# Substitutions in a Nanobody Facing the Moraxellaceae RusA Endonuclease

A lysine on an exposed helix was the most distinctive residue of this site: it offered a binder both a positive charge and a long, greasy stem. The helix belongs to the crossover junction endodeoxyribonuclease RusA from Moraxellaceae, an enzyme that cuts the four-way DNA junctions formed during recombination. The binder was a nanobody, a single antibody domain. Every structure and outcome below was computed, and none has been tested at the bench.

Target sequence: MSEKLIFSEVLPFPPSVNKYWRMGKTWDGKRVTHLSSEAKTFTKEVAVIVAKKAGTTYSAKRLKGEFILHPKTKTKIDIDNRLKGLLDAMQKAYLYADDEQFDEITIRRGSVIKGGSVEVRIWEI

Starting nanobody sequence: EVQLVESGGGVVQPGGSLRLSCVASRIDVRLEAVAWYRQTPGNQRDWLATILDSGSTYYADSVKGRFTVSRDNAKNTVYLQMNSLRPEDTALYYCRDYIYGYWGQGTLVTVSS

Here is the predicted structure of the unmutated complex.
Amino acid sequence: MSEKLIFSEVLPFPPSVNKYWRMGKTWDGKRVTHLSSEAKTFTKEVAVIVAKKAGTTYSAKRLKGEFILHPKTKTKIDIDNRLKGLLDAMQKAYLYADDEQFDEITIRRGSVIKGGSVEVRIWEI
Amino acid sequence: EVQLVESGGGVVQPGGSLRLSCVASRIDVRLEAVAWYRQTPGNQRDWLATILDSGSTYYADSVKGRFTVSRDNAKNTVYLQMNSLRPEDTALYYCRDYIYGYWGQGTLVTVSS
């Protein structure tokens, strides 16, 4: 069964899950959790890249993902802490409906790149 | 809960114009990235235009020069001005908020003689 590549792009360095959410209040004063400004910025950047470079490459099928995370510096980072934000932003960009669609995910540490980045490849399986 | 409501669709002759509205509730469009999509039967939704919180705009090649996305912050509304309409622009038009991932219900545009 051949896999079909539906998305291949370099995205900005994802924010850490630890800095992804903030506590806030609604206009009526109730406590809520919302995306941090860092997460909102990342989400908007991803949305523009997906819209411009991939067109409307939406998939409702089962997915396989390969993600190569390029740190900003040689400082030790936990590569799994970046996955949640990346998957959330790609879903918001309408690349797929739900990150539950992934049956297989590979995440690796790549070389250091100034500013950081993540290489993303997604296949239908 | 967040709601997006599209309006302004209708029937128009080729070469005509329409302005679509996307009214948001419980989110502030000044702080969001909002996009317009369209869908024909049996097909995926196609991206048309995006407006960012900064005011920056982006367009699909198929509509560049004919469609303009804009925002009225006082009315919490995003617009799509569609000029020089063609029969292939006939579709159900949706707005989407990229930060929270919500869709509106759609508004129908029909371009025919």

Residues are numbered sequentially along each chain, so nanobody positions may differ from the usual antibody schemes. The distinctive lysine is target Lys44. In the starting model, nanobody Asp53 in CDR2 formed a salt bridge with it, while Ala33 in CDR1 and Ile99 in CDR3 packed against it. Nearby, CDR3 Tyr98 lay on target Ala47 and Ala93, and CDR2 residues Leu52 and Tyr58 covered target Val48. Framework residues Tyr37, Arg45 and Trp103 surrounded target Tyr94. Each trial below was compared with the parent sequence, meaning the best design up to that point.

## Trial 1: I99D

Ile99, in CDR3, packed on target Lys40, Thr43 and Lys44. The substitution put a shorter, negatively charged side chain there. It was predicted to be severely harmful, and the parent sequence was kept. The variant's pose was too uncertain for its contacts to be read. A likely reason is that a carboxylate holds water tightly and replaced an uncharged packing surface, a cost the neighboring lysines apparently did not repay.

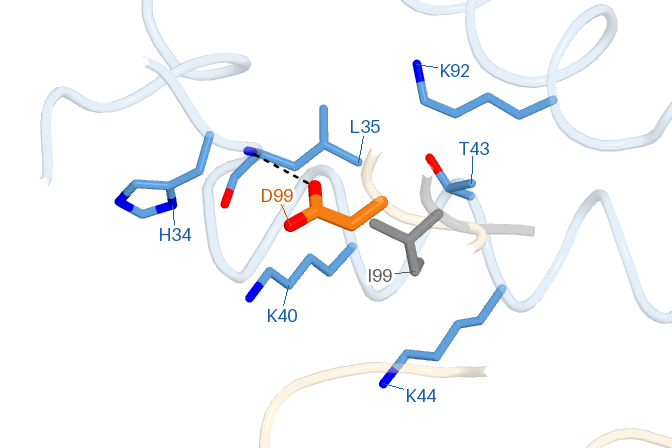
I99D, with the old side chain in gray, the new one in orange, and target residues including Lys40, Thr43 and Lys44 in blue. Each close-up shows one of several predicted models, with close polar atoms joined by dashes; the text counts only contacts that most of the models share.

## Trial 2: D53A + Y100D

Asp53 packed on target Lys44 and formed a salt bridge with it. Tyr100, in CDR3, only grazed target His34, Lys40 and Lys92. Predicted affinity decreased sharply, so neither substitution was retained. No reliable arrangement emerged for the pair. Alanine cannot carry the charge that Asp53 offered to Lys44, which may have contributed, but the trial could not separate the two changes.

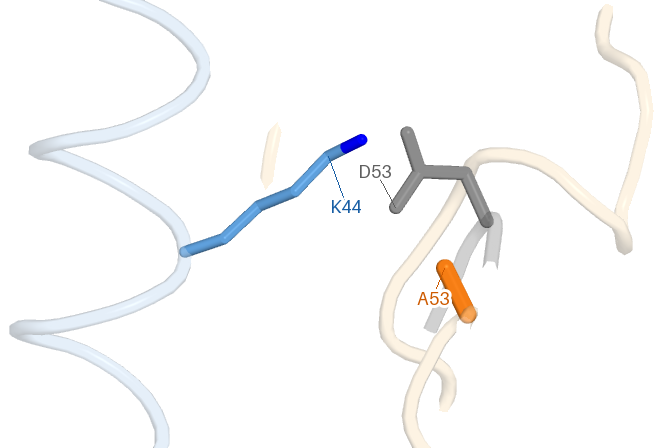
D53A, shown beside target Lys44.

## Trial 3: D53F + G101N

Here Asp53 gave way to a large, uncharged aromatic residue, while Gly101 in CDR3, which had only slight contact with target Lys92, became asparagine. The pair was predicted to be strongly harmful, and the parent sequence stood. The model again gave no dependable view of the new contacts. Phenylalanine, like alanine, lacks the negative charge that had paired with Lys44, a plausible but unisolated cause.

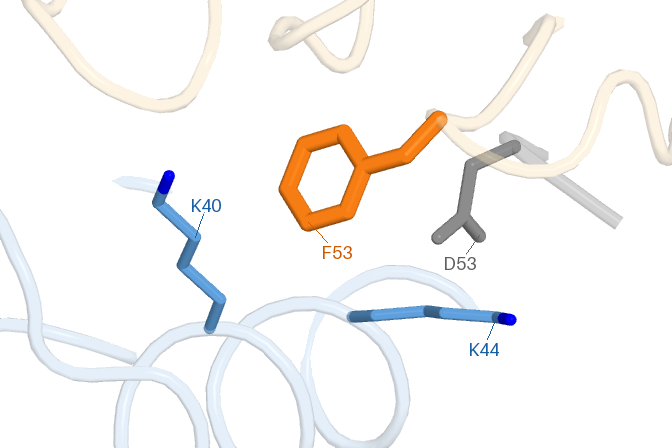
D53F, shown with target Lys40 and Lys44.

## Trial 4: V34M

Val34, in CDR1, had no steady contact with the target. Methionine is longer and more flexible, though still hydrophobic. The substitution was predicted to be helpful, and V34M was carried forward in a new parent sequence. Met34 did not touch the target either, and the only listed change was that Arg96 no longer packed on target Tyr94. The contacts therefore do not explain the gain; an effect within the nanobody is possible.

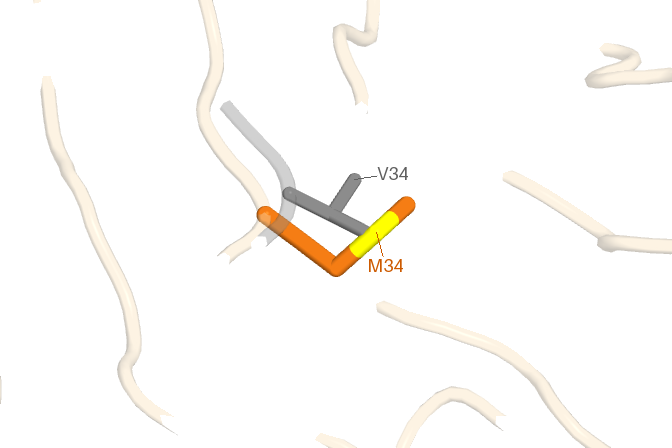
V34M, with no target residue close enough to be drawn.

## Trial 5: T50Y + I99W

Thr50, in CDR2, brushed target Val48, while Ile99 still packed on target Lys40, Thr43 and Lys44. Both were exchanged for large aromatic residues. Predicted affinity fell steeply, and the parent sequence was unchanged. Tyr50 did pack on target Ala47 and Ala51, and Trp99 added packing on Leu35 and a hydrogen bond from its own backbone to Lys92. Tyr98 also gained packing on Lys92. However, Ala33 and Asp53 stopped packing on Lys44, and Leu52 left Val48. The added bulk may have disturbed these neighboring contacts, though which substitution mattered more is unknown.

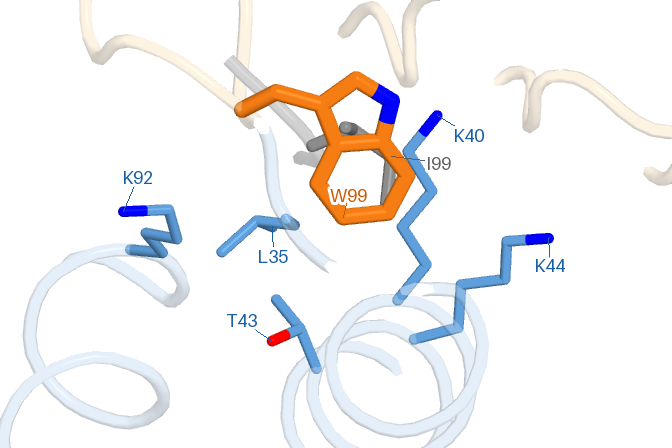
I99W, shown with target residues including Leu35, Lys40, Lys44 and Lys92.

## Trial 6: A33L + I99L

Ala33 packed on target Lys44, and Ile99 on Lys40, Thr43 and Lys44. Leucine enlarged the first side chain and reshaped the second without changing its size. Together they were predicted to be very harmful, and neither was adopted. Leu33 reached Ala47 as well as Lys44, Leu99 added Leu35, and Arg96 regained packing on Tyr94, but Asp53 no longer packed on Lys44. Crowding from the larger residue at position 33 is one possible reason; the contacts alone do not account for so large a drop.

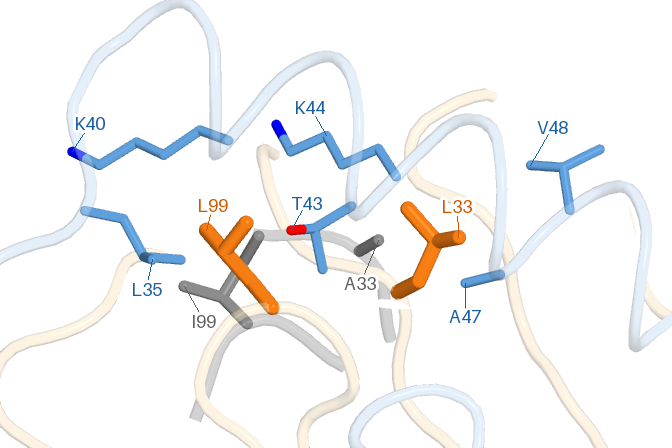
A33L and I99L, shown with target residues including Leu35, Lys40, Lys44 and Ala47.

## Trial 7: Y98R + Y100F

Tyr98, in CDR3, packed on target Ala47 and Ala93, whereas Tyr100 barely met Lys92. The first became a charged arginine; the second lost only its hydroxyl group. Predicted affinity decreased greatly, leaving the parent sequence in place. The variant's contacts could not be modelled with confidence. Arginine brought a positive charge to a small, nonpolar patch that also lies near lysines, a probable handicap, although Y100F was not tested separately.

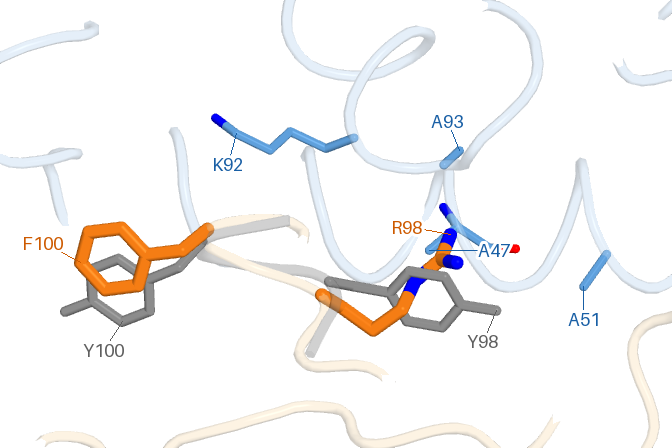
Y98R and Y100F, laid onto the earlier design's pose, with target Ala47, Ala51, Lys92 and Ala93.

## Trial 8: D53P

Asp53 was again the residue packing on, and salt-bridged to, target Lys44. Proline, rigid and uncharged, took its place with no accompanying change. This single substitution was predicted to be highly harmful, and Asp53 was retained. Pro53 still packed on Lys44, but the salt bridge was gone. The lost charge is the likeliest explanation, although proline's effect on the loop could have added to it.

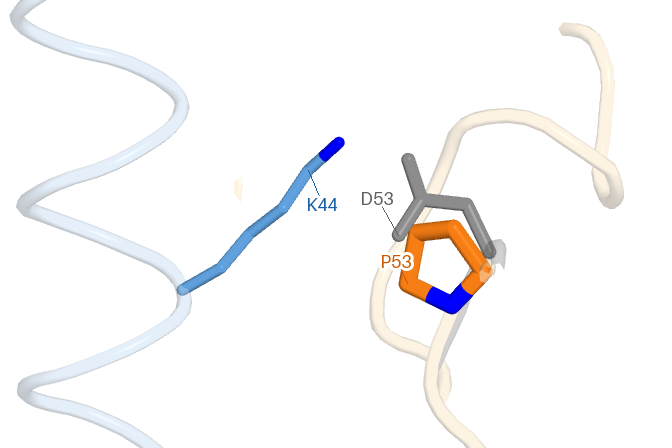
D53P, shown beside target Lys44.

## Trial 9: Y98G + I99L

Tyr98 covered target Ala47 and Ala93, next to Ile99 on Lys40, Thr43 and Lys44. Glycine removed the first side chain entirely, while leucine conserved the hydrophobic character of the second. The pair was predicted to be profoundly harmful, so the parent sequence persisted. Leu99 kept all three of its predecessor's contacts, Arg96 packed on Tyr94, and Tyr100 reached Leu35. Gly98 merely skimmed Thr43 and Lys92. Loss of the aromatic ring is the more visible defect, but a contribution from I99L cannot be excluded.

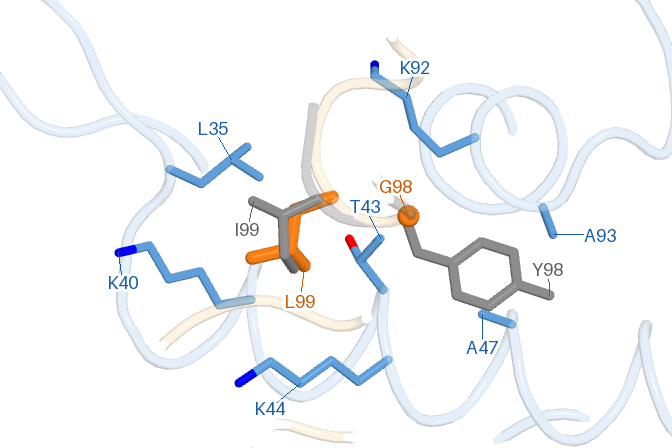
Y98G and I99L, shown with target residues including Lys40, Lys44, Ala47 and Ala93.

## Trial 10: G101N

Gly101 lay at the edge of the interface, with slight contact to target Lys92. Asparagine was now introduced there alone. It was predicted to be harmless, without a gain that would justify adopting it. Asn101 packed on Lys92, but this extra contact at the margin apparently added little. The result also suggests that D53F caused most of the damage when these two positions were changed together, although the parent sequence then lacked V34M.

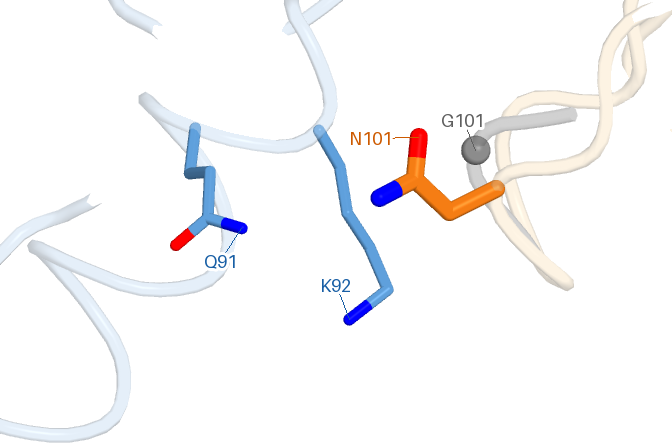
G101N, shown with target Gln91 and Lys92.

## Trial 11: Y58G

Nanobody Tyr58, in CDR2, packed on target Val48 in the parent sequence. Glycine deleted that aromatic side chain. The substitution was predicted to be harmful, and Tyr58 was kept. Gly58 made no steady target contact. The straightforward inference is that the hydrophobic cover over Val48 had been lost, with nothing to replace it.

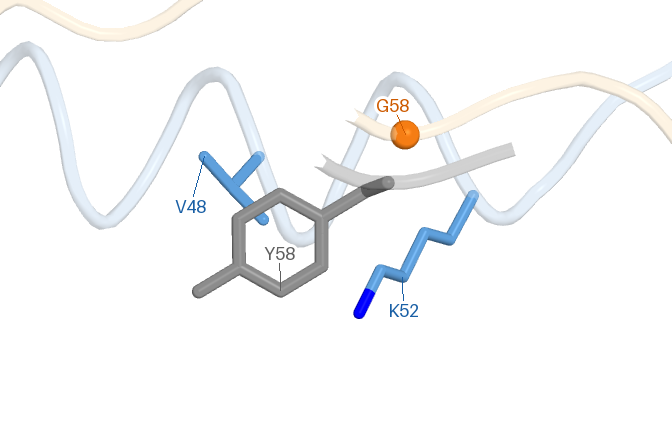
Y58G, shown with target Val48 and Lys52.

## Trial 12: Y100G

Tyr100, in CDR3, made only marginal contact with target Lys92. Glycine replaced its large ring with no side chain at all. Predicted affinity increased, and Y100G joined V34M in the parent sequence. Gly100 had the same marginal contact as before, while framework Trp47 gained packing and a backbone-to-backbone hydrogen bond with target Gly55. Removing a bulky ring that contributed little may have let the interface settle better, but the contacts do not prove it.

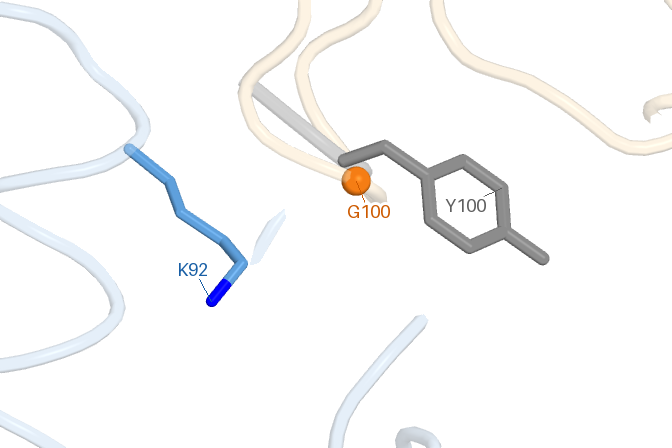
Y100G, shown beside target Lys92.

## Trial 13: G100N

The new Gly100 still did no more than graze target Lys92. Asparagine restored a side chain there, this time small and polar. Predicted affinity was essentially unchanged, and glycine remained. Asn100 made the same slight contact with Lys92, consistent with a position that had little direct role in binding the target.

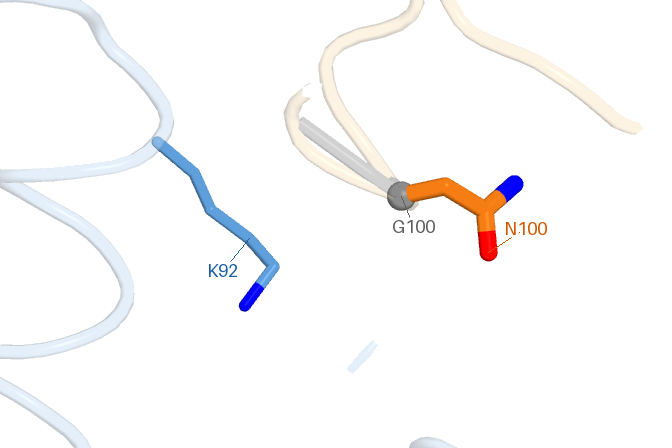
G100N, shown beside target Lys92.

## Trial 14: A33R + D53E

Ala33 packed on target Lys44, and Asp53 both packed on it and formed a salt bridge. Arginine introduced a long, positively charged side chain at position 33, while glutamate kept the negative charge at 53 on a longer stem. The combination was predicted to be extremely harmful, and the parent sequence was preserved. Its contacts could not be placed reliably. Repulsion between Arg33 and the target's lysines is a reasonable suspicion, but the effect of D53E alone remains unknown.

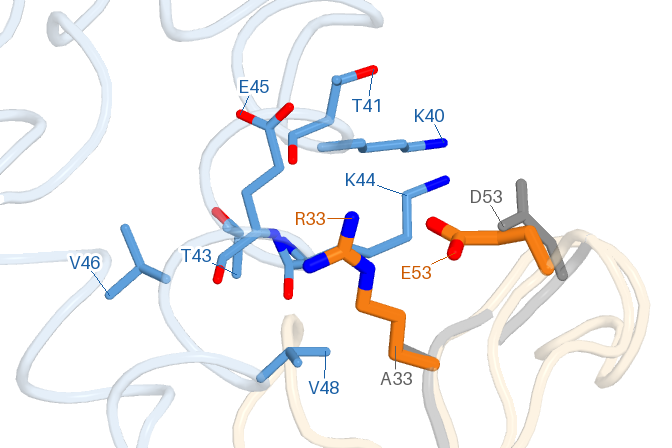
A33R and D53E, laid onto the earlier design's pose, with target residues including Lys40, Thr43 and Lys44.

## Trial 15: Y98R

Tyr98 still packed on target Ala47 and Ala93, and arginine was now tried there by itself. Again the prediction was of a severely harmful change, and Tyr98 stayed. No trustworthy set of new contacts was available. The result shows that Y98R was sufficient for a large predicted loss, probably because a charged side chain suits this small, nonpolar patch poorly.

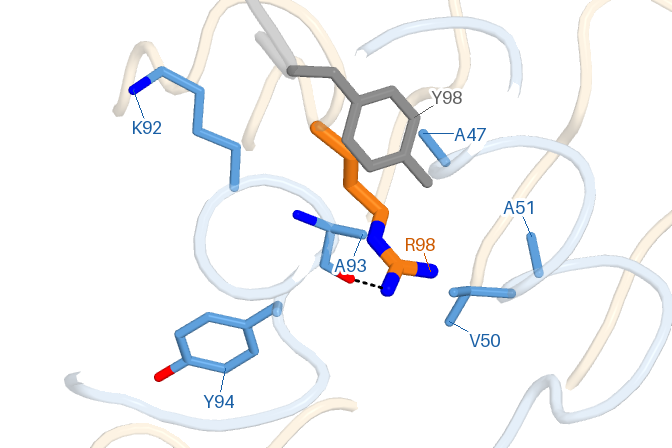
Y98R, shown with target residues including Ala47, Lys92, Ala93 and Tyr94.

## Trial 16: V29Y + R96H

Val29, in CDR1, had no steady target contact. The side chain of Arg96, in CDR3, formed a hydrogen bond to the backbone of target Lys92. Tyrosine and histidine replaced them. The pair was predicted to be helpful, and both substitutions entered the parent sequence. Tyr29 also stayed clear of the target, and His96 preserved the bond to Lys92. Elsewhere, Glu32 in CDR1 packed on Lys40 and formed salt bridges with Lys40 and Lys44, while Trp47 lost its contacts with Gly55 and Asp53 its packing on Lys44. The new charge pairing may explain the gain, but not which substitution produced it.

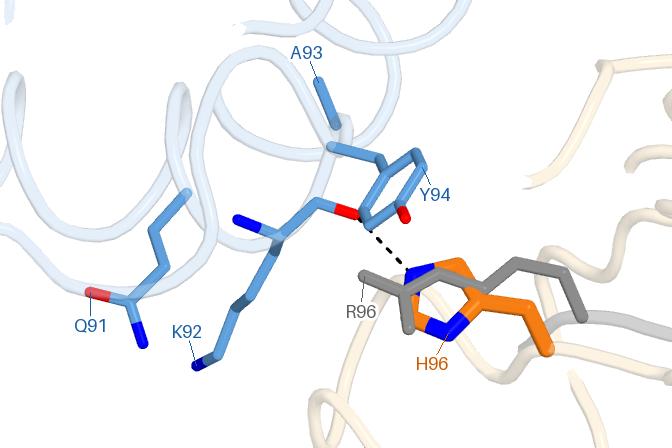
R96H, shown with target Gln91, Lys92, Ala93 and Tyr94.

## Trial 17: T50M + I99N

Thr50 slightly touched target Ala51. Ile99 packed on Lys40, Thr43 and Lys44, and its backbone formed a hydrogen bond to Lys92. The substitutions supplied a larger hydrophobic residue and a polar, uncharged one. Together they were predicted to be neutral, and the parent sequence was maintained. Met50 packed on Ala47 and Val48, while Asn99 kept only Lys40 and the backbone bond. Leu52 gained Lys44 and Tyr98 gained Lys92, but Glu32 lost its salt bridge with Lys44 and Ala33 its packing there. Gains and losses may have offset one another, so I99N cannot be called harmless on its own.

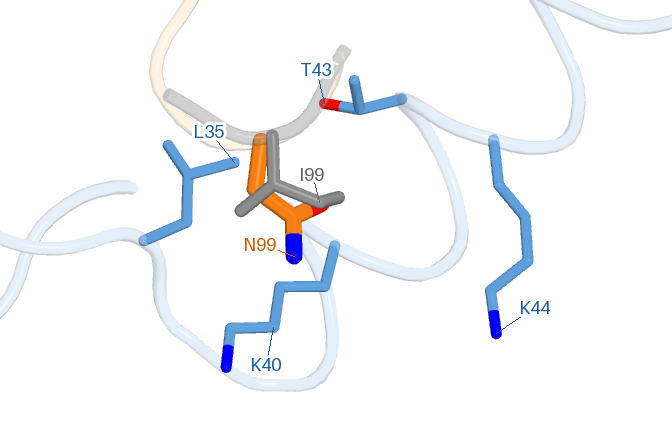
I99N, shown with target Leu35, Lys40, Thr43 and Lys44.

## Trial 18: L52P + D53L

Leu52, in CDR2, packed on target Val48, and Asp53 held its salt bridge with Lys44. Proline and leucine replaced these neighbors. Predicted affinity decreased, though less drastically than in the severest cases, and the parent sequence prevailed. Neither new residue made steady target contact. Trp47 packed on Gly55 and Thr50 on Ala51, but Glu32 no longer packed on Lys40. Loss of the negative charge facing Lys44 is a likely contributor, alongside the lost cover over Val48.

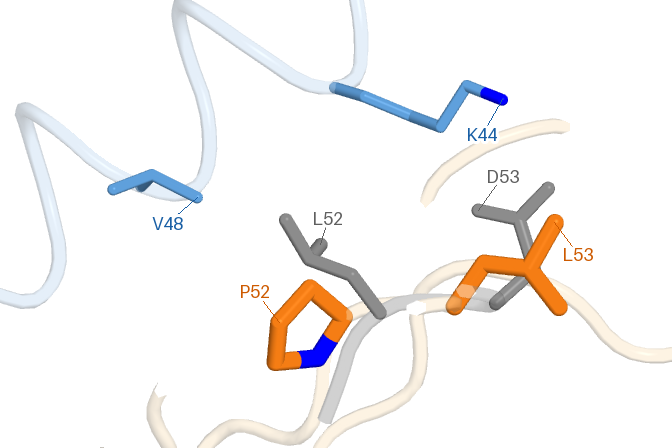
L52P and D53L, shown with target Lys44 and Val48.

## The Final Sequence

The best design was the parent sequence formed in trial 16, which combined V29Y, V34M, R96H and Y100G. Its predicted affinity was far higher than that of the starting nanobody, and its interface was modelled with confidence.

Final nanobody sequence: EVQLVESGGGVVQPGGSLRLSCVASRIDYRLEAMAWYRQTPGNQRDWLATILDSGSTYYADSVKGRFTVSRDNAKNTVYLQMNSLRPEDTALYYCHDYIGGYWGQGTLVTVSS

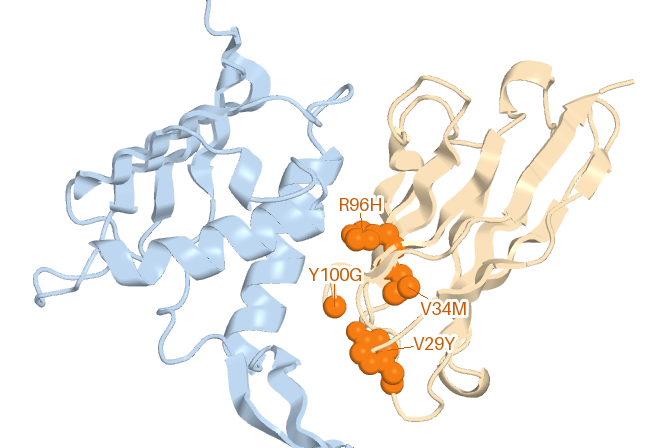
The whole final complex, with the target in pale blue, the nanobody in pale orange, and side chains that differ from the start as orange spheres.

## What This Target Wants from a Binder

The predictions favored negative charge facing target Lys40 and Lys44. Asp53 was the clearest case: proline alone was severely harmful there, and every other uncharged replacement failed in company. Glutamate at 53 was tried only beside A33R, so it remains unresolved. Glu32 appeared to reinforce the same pairing.

They also favored an aromatic side chain at 98, over target Ala47 and Ala93, and at 58, over Val48. Arginine at 98 and glycine at 58 were each harmful alone. Leu52 probably helped to cover Val48, but was tested only in a pair.

At 99, isoleucine was the safest choice. Aspartate was severely harmful, tryptophan and leucine failed only in combinations, and asparagine was tolerated alongside T50M. Position 33 seemed best kept small, though both larger residues were tested in pairs. At 96, a side chain able to hydrogen-bond to the Lys92 backbone was maintained in the final design.

Positions 100 and 101 had little direct contact to protect: glycine was favored over tyrosine at 100, and asparagine was neutral at either. The predictions therefore advise against removing Asp53's charge, placing positive charge against the lysine-rich helix, or stripping the aromatic cover from its small nonpolar patches. They also caution that more contacts do not guarantee a better predicted interface.